Nanobody designs against a GreA/GreB C-terminal domain protein

The starting design is a 115-residue nanobody directed at a Mucilaginibacter protein containing a transcription elongation factor GreA/GreB C-terminal domain. All structures and binding effects here are computed predictions, and none has been measured.

Target sequence: MRTIPLILTKEEYKLLTDQYESVTTPVFNKQKLFQELKDAKIVGPQSMPLNVVSSNSDVLIWNINKNQTFSISIVAEDSPERGTNKIRVTDPIVVALLGYPAGAMTEWEMKDGINKFKVISVGQGRVDDALAGHHRS

Starting nanobody sequence: QVQLVESGGALVQPGGSLRLSCAASGFISNALKVRWYRQAPGKEREWVAGMFVKVDRKSYEDSVKGRFTISRDDARNTVYLQMNSLKPEDTAVYYCNVLFNGEYWGQGTQVTVSS

Co-folded model of the target and the binder:
């Protein structure tokens, strides 16, 4: 598998580094995070590519192990925004995908074991909740 | 394995200055974080200063803000702590800490601030 450097803002880099250190982060995920963070490319917010998962992205994701496709809208940890598809930037699925471009695949240890995810598409800014897929409540 | 060796600890008068050094056996430019901790007699080890390496972002414990500065020299693989306006409550063993693939500690260097 070819490793592609993550593209992160300074704030996203700091967030992922803190997640690396978290006592709740599985060893498998710590090892992946270390390599990803070591090689990461740091960009300013205005230089973030449109197809890269960022802290305000709307993301369509395929869980390959479960053959499930779902979408999320990433929000900052302190965002006032609420909703079932509003996923905090520290949630495991966001930590797994932050900085990856559309088309990328990565493995991440979830509570039910190691799952492989593919980033199907990345949108910037908020999508009307009525258009969100199965994550609308 | 990463080895860390601190130096520069000394006995100084209140108001004095010291610079601590921490030499690393690995490339600190590849570390995620570099940090300084201290442990005073009879107290738990506490965080003093830290830096996210790739983004050069520094942070400090409130009681040392404006007096202490963390820095590094990547060419020398060395982390520094510049300590100014030292106070008796700064008396402690100071430990270098580096977050690579794992967390690594030095053995410490003694700083004593006494009139």
């Amino acid at each position: 598998m070819r490793t592609i450097p993550l593209i992160l803002t300074k704030e996203e880099y700091k967030l992922l580094t803190d997640q690396y250190e978290s006592v709740t982060t599985p060893v498998f995920n710590k090892q992946k995070l270390f390599q990803e963070l070591k090689d990461a490319k740091i960009v300013g917010p205005q230089s973030m590519p449109l197809n890269v998962v960022s802290s305000n992205s709307d993301v369509l994701i395929w869980n390959i192990n479960k053959n499930q496709t779902f979408s999320i809208s990433i929000v900052a940890e302190d965002s006032p925004e609420r909703g079932t598809n509003k996923i905090r930037v520290t949630d495991p699925i966001v930590v797994a995908l932050l900085g990856y471009p559309a088309g990328a695949m990565t493995e991440w240890e979830m509570k039910d074991g190691i799952n492989k995810f593919k980033v199907i598409s990345v949108g910037q800014g908020r999508v009307d909740d009525a258009l969100a897929g199965h994550h609308r409540s | 394995q990463v080895q860390l060796v601190e130096s520069g600890g000394a006995l100084v008068q209140p108001g004095g200055s010291l610079r601590l050094s921490c030499a690393a056996s690995g490339f600190i430019s590849n570390a995620l974080k570099v940090r300084w901790y201290r442990q005073a007699p009879g107290k738990e080890r506490e965080w003093v200063a830290g830096m996210f390496v790739k983004v050069d972002r520094k942070s400090y414990e409130d009681s040392v803000k404006g007096r202490f500065t963390i820095s590094r020299d990547d060419a020398r693989n060395t982390v520094y702590l510049q300590m100014n306006s030292l106070k008796p409550e700064d008396t402690a063993v100071y430990y270098c800490n580096v977050l690579f693939n794992g967390e690594y500690w030095g053995q410490g260097t003694q700083v004593t601030v006494s009139s």

Numbering is sequential along each chain, without an antibody numbering scheme. The nanobody sits across a helical face of the target. In CDR1, L32 lies against target T17, Y20, F34 and L37, K33 pairs with D18 and E21, and R35 also pairs with E21. In CDR2, F52 and V55 lie over target Y13 and K14, while K54 hydrogen bonds to the backbone of K38 and A40. CDR3 meets target Y20, E21 and F34. Each design is compared with the parent, meaning the best design so far, and all replacements are in the binder.

The first design makes N to F at position 30, R to A at 35, F to H at 52 and E to R at 103. The predicted binding verdict is strongly unfavorable. A35 loses the salt bridge to target E21, the more polar H52 keeps K14 and T17 but lets go of Y13, and F30 gives up K38. R103 turns a repulsion with E21 into a salt bridge, which apparently cannot make up for the rest. The parent stays.

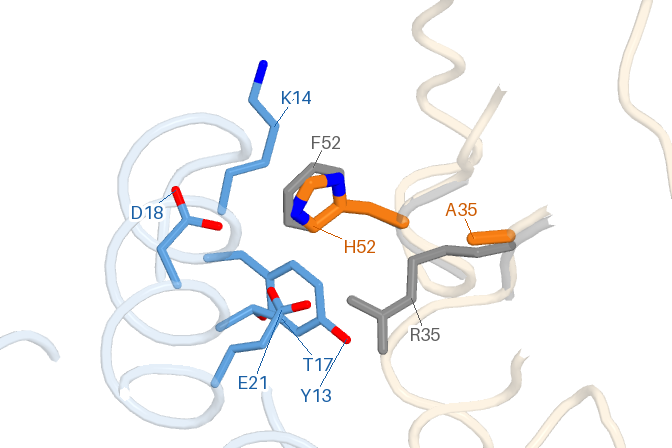
F to H at 52 and R to A at 35 near target Y13, K14, T17 and E21, with old side chains gray, new ones orange and target residues blue. The close-ups each come from a single predicted structure, whose polar contacts are dashed; the discussion ignores those that don't recur across predictions.

Next, the binder is changed by V to Y at position 55 and R to D at 57. Predicted binding improves. Y55 keeps valine's contacts with target K10, Y13 and I42, though not K14. R57 has a salt bridge to target E11 but puts positive charge beside K10 and K14, whereas D57 makes no lasting contact. Relief of that repulsion is a plausible cause, although the replacements are not tested apart. This design becomes the parent.

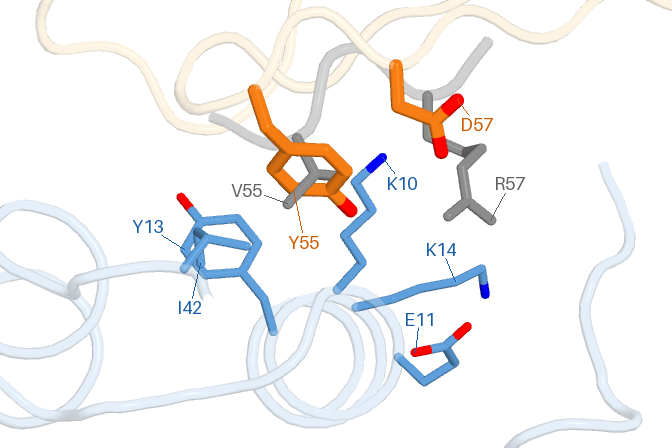
V to Y at 55 and R to D at 57, with target K10, E11, Y13, K14 and I42.

With Y to K at position 55 and F to E at 100, modelled binding seems to suffer badly. The nanobody adopts a different pose, in which K55 pairs with target D78 and E100 lies near the like-charged D112. Lysine is probably a poor fit for the original site, which is partly hydrophobic and flanked by target lysines. Neither replacement is kept.

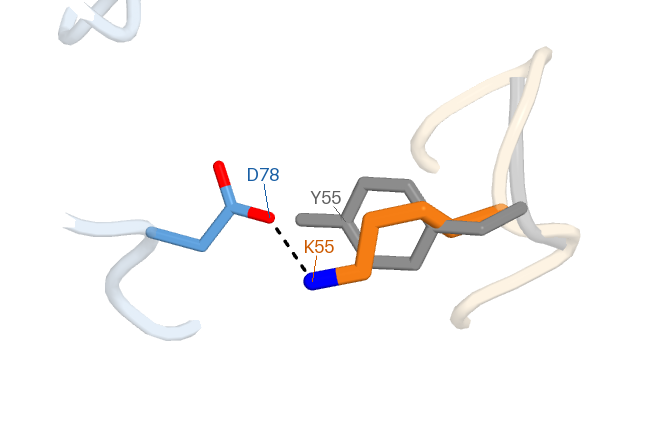
Y to K at 55 near target D78, with the old binder laid onto the new pose.

For R to G at position 35, Y to W at 55, L to F at 99 and F to I at 100, the computed verdict is very unfavorable. The nanobody can no longer be placed reliably, so there are no new contacts to read. Glycine cannot form the salt bridge to target E21, and larger rings may crowd I42 at 55 or Y20 at 99. The parent is unchanged.

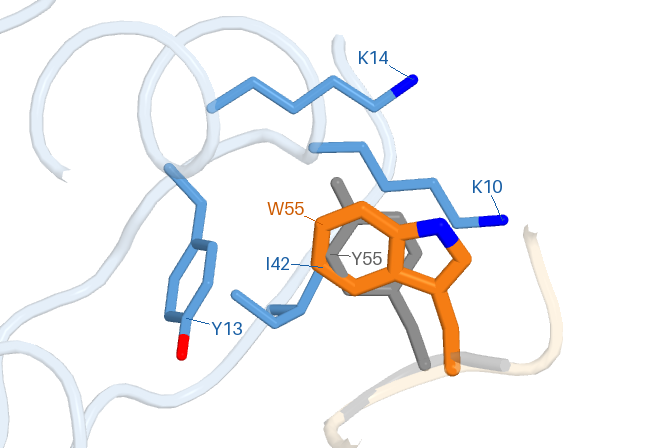
Y to W at 55, with target K10, Y13, K14 and I42.

Another design takes K to R at position 33, D to G at 56, F to L at 100 and N to A at 101. What follows is a predicted gain in binding. R33 keeps the salt bridges to target D18 and E21, though it nears the positive K14. L100 retains the backbone hydrogen bond to Y20, A101 still meets F34, and position 56 remains off the target. Elsewhere, binder D57 now pairs with K10, N30 touches K38 and L32 regains T17. The loops may be seated better, but no single replacement can take the credit. All four carry forward.

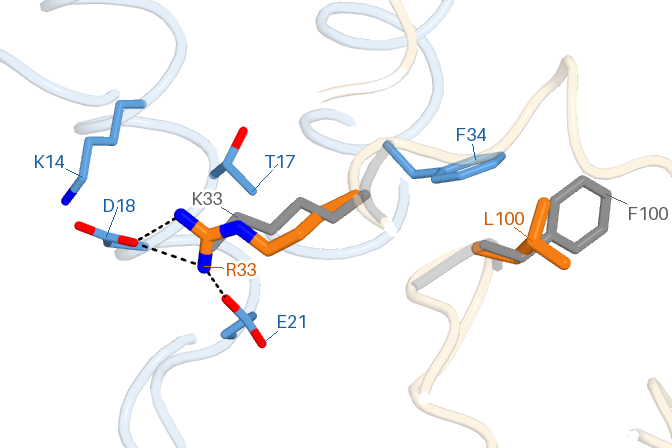
K to R at 33 and F to L at 100, with target K14, T17, D18, E21 and F34.

R to S at position 33 with Y to F at 55 seems neutral for predicted binding. S33 gives up the salt bridges to target D18 and E21, along with the repulsion from K14. F55 keeps tyrosine's contacts and adds K14. Either those bridges contribute little overall or phenylalanine offsets their loss. The parent stays.

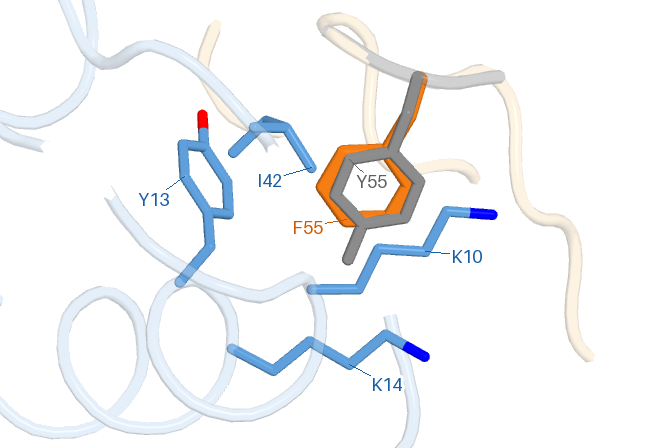
Y to F at 55, with target K10, Y13, K14 and I42.

Looking at K to V at position 54 and A to K at 101, the predicted verdict is unfavorable. V54 still touches target Y13 and I42 but loses the hydrogen bonds to the backbone of K38 and A40. Backbone carbonyls at the end of a helix are good partners for a lysine amine, which valine lacks. K101 keeps the F34 contact, while binder R33 loses its bridge to D18. This design is set aside.

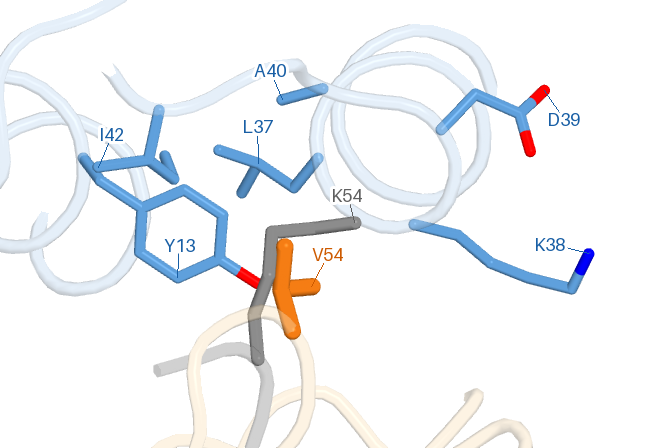
K to V at 54, with target Y13, K38, A40 and I42.

The binder is next changed by Y to L at position 55 and K to I at 58. Computed binding is enhanced. L55 contacts target K10, Y13, K14 and I42, a patch where an aromatic ring, an isoleucine and the carbon stems of the lysines should suit a nonpolar side chain. Binder D57 now pairs with K14 as well as K10, and R33 is clear of K14. I58 only grazes target S137, so the gain may come from how CDR2 settles as a whole. This is the new parent.

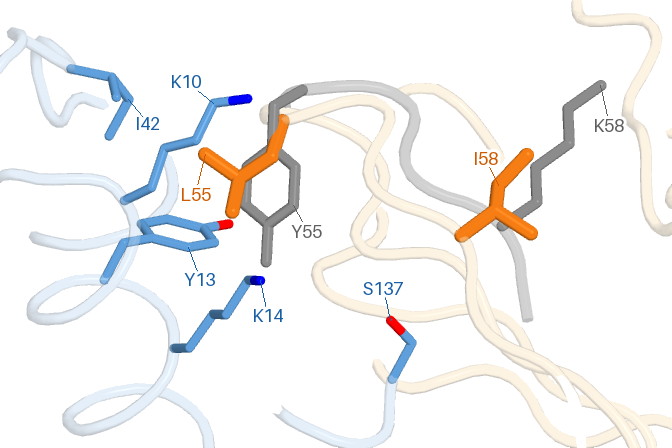
Y to L at 55 and K to I at 58, with target K10, Y13, K14, I42 and S137.

G to V at position 50 with K to N at 54 appears to hurt predicted binding greatly. N54 keeps target Y13 and hydrogen bonds to the L37 backbone, but loses I42 and the bonds to K38 and A40. A short, neutral amide probably cannot stand in for lysine's reach and charge. V50 loses glycine's faint contact with S137 and may also disturb the binder itself. Both are dropped.

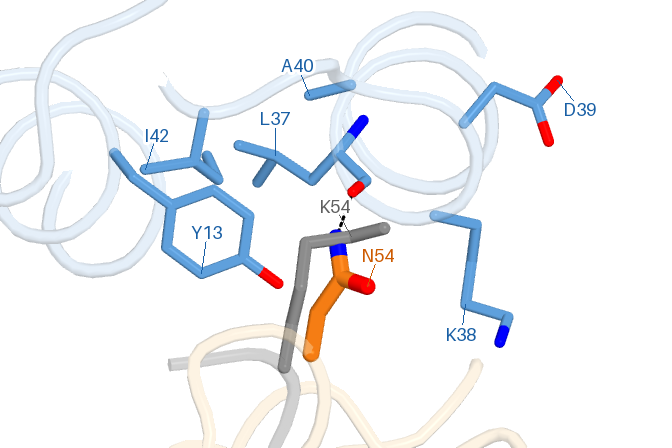
K to N at 54, with target Y13, L37, K38, A40 and I42.

For R to Y at position 33, L to A at 55, L to F at 100 and E to F at 103, the modelled verdict is strongly unfavorable. No dependable arrangement of the complex emerges. Tyrosine cannot make arginine's salt bridges to target D18 and E21, and alanine would cover little of Y13 and I42, but the cause remains open. The parent holds.

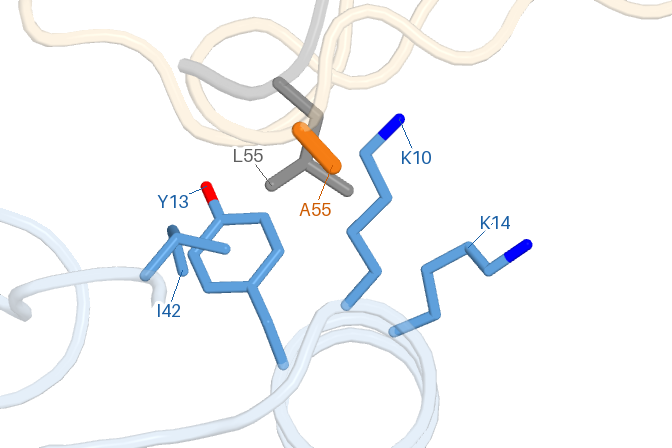
L to A at 55, with target K10, Y13, K14 and I42.

The following design carries D to E at position 57 and E to N at 103. There is no net effect on predicted binding. E57 keeps the salt bridge to target K14 but loses K10, while N103 replaces the repulsion with E21 by a hydrogen bond. A small loss and a small gain may cancel, or both may matter little. The parent is retained.

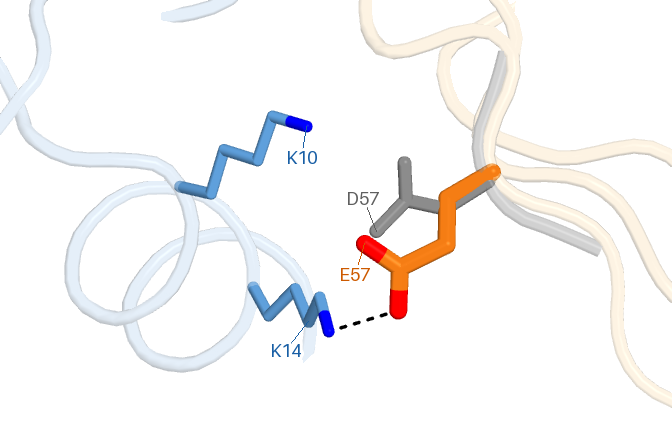
D to E at 57, with target K10 and K14.

R to H at position 35 with K to L at 54 seems to weaken computed binding sharply. H35 offers target E21 a hydrogen bond in place of a salt bridge. L54, like valine before it, touches Y13 and I42 but cannot bond to the K38 and A40 backbone, suggesting that nonpolar contact alone is insufficient there. Neither goes forward.

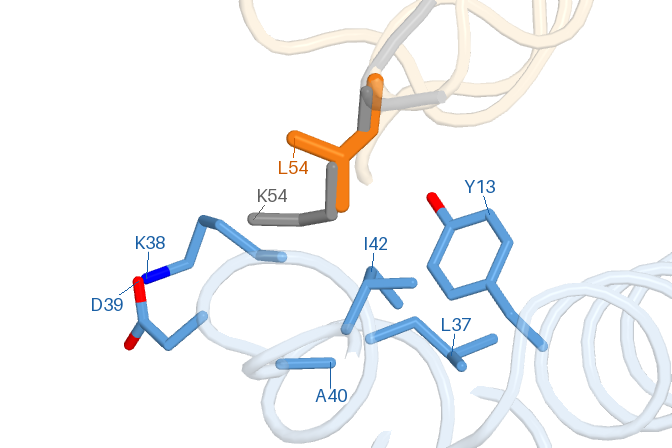
K to L at 54, with target Y13, K38, A40 and I42.

On F to V at position 52 and L to P at 55, the predicted verdict is heavily unfavorable. The binding position becomes uncertain. In the parent, F52 spans target Y13, K14 and T17 and reaches H135 and S137 in the tail. Valine is probably too small to cover that surface, and proline may distort CDR2. The parent stays.

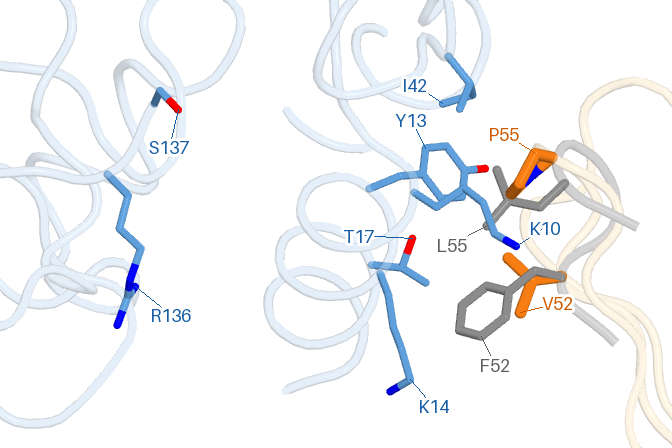
F to V at 52 and L to P at 55, with target K10, Y13, K14, T17, I42 and S137.

Then come N to W at position 30, R to Q at 35, M to F at 51 and L to I at 55. A large loss of predicted binding follows. I55 touches the same target residues as leucine, W30 reaches K38, and F51 loses a faint contact with S137. Q35 reduces the E21 salt bridge to a hydrogen bond. That lost charge is a reasonable suspect, though the contacts do not settle it. None is kept.

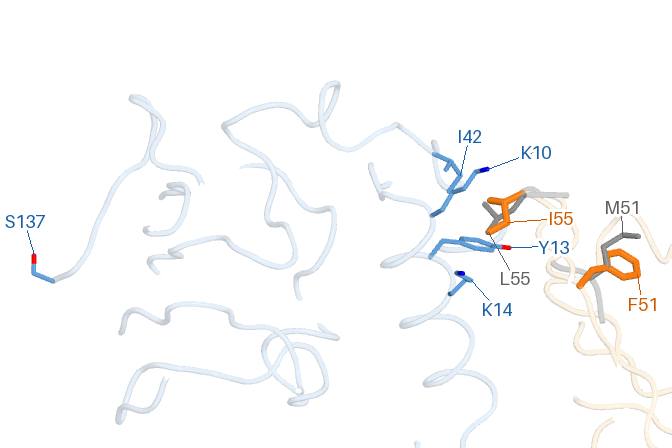
L to I at 55 and M to F at 51, with target K10, Y13, K14, I42 and S137.

L to S at position 100 with A to P at 101 looks neutral for modelled binding. S100 keeps the hydrogen bond to target Y20, which uses the binder's backbone and so needs no particular side chain. P101 meets F34 as alanine does. The parent remains.

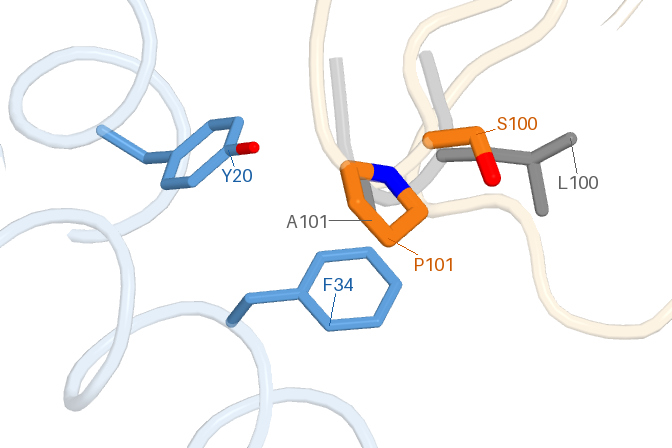
L to S at 100 and A to P at 101, with target Y20 and F34.

The best design overall is the one that introduced L55 and I58, and it also carries R33, G56, D57, L100 and A101. It is predicted to bind far better than the start, with a confidently modelled interface. The target's tail also takes part, with R136 and S137 contacting binder R33, W47 and S59.

Final nanobody sequence: QVQLVESGGALVQPGGSLRLSCAASGFISNALRVRWYRQAPGKEREWVAGMFVKLGDISYEDSVKGRFTISRDDARNTVYLQMNSLKPEDTAVYYCNVLLAGEYWGQGTQVTVSS

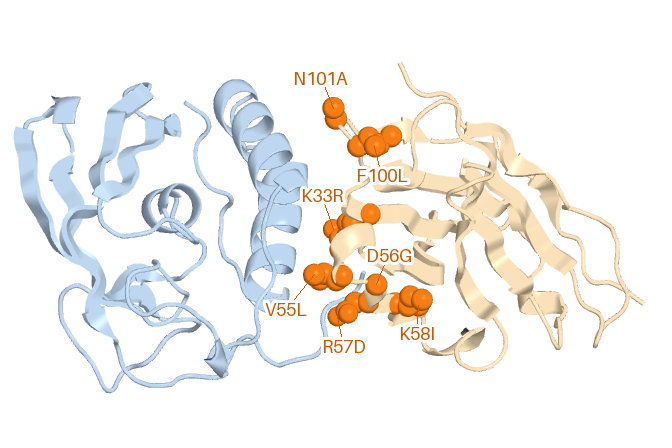
The whole final complex, with the target pale blue, the binder pale orange and side chains that differ from the start as orange spheres.

Against this target, the predictions favor K54 for the backbone of K38 and A40, R35 for E21, and a large nonpolar ring at 52 over Y13, K14 and T17. Every design altering one of these fares worse, though always with other replacements present. They also favor a hydrophobic residue such as leucine at 55 against Y13 and I42, and an acidic residue at 57 facing K10 and K14. Binder L32 and L99 cover the surface around Y20, although L32 is never varied.

Positions 100 and 101 appear more tolerant, with the backbone at 100 and 102 holding target Y20. Arginine at 33 complements D18 and E21 but may be dispensable, and removing the acid at 103 brings no clear predicted gain. The predictions argue against positive charge beside target K10 and K14, alanine or proline at 55, a smaller or more polar residue at 52, and neutral side chains at 35 or 54.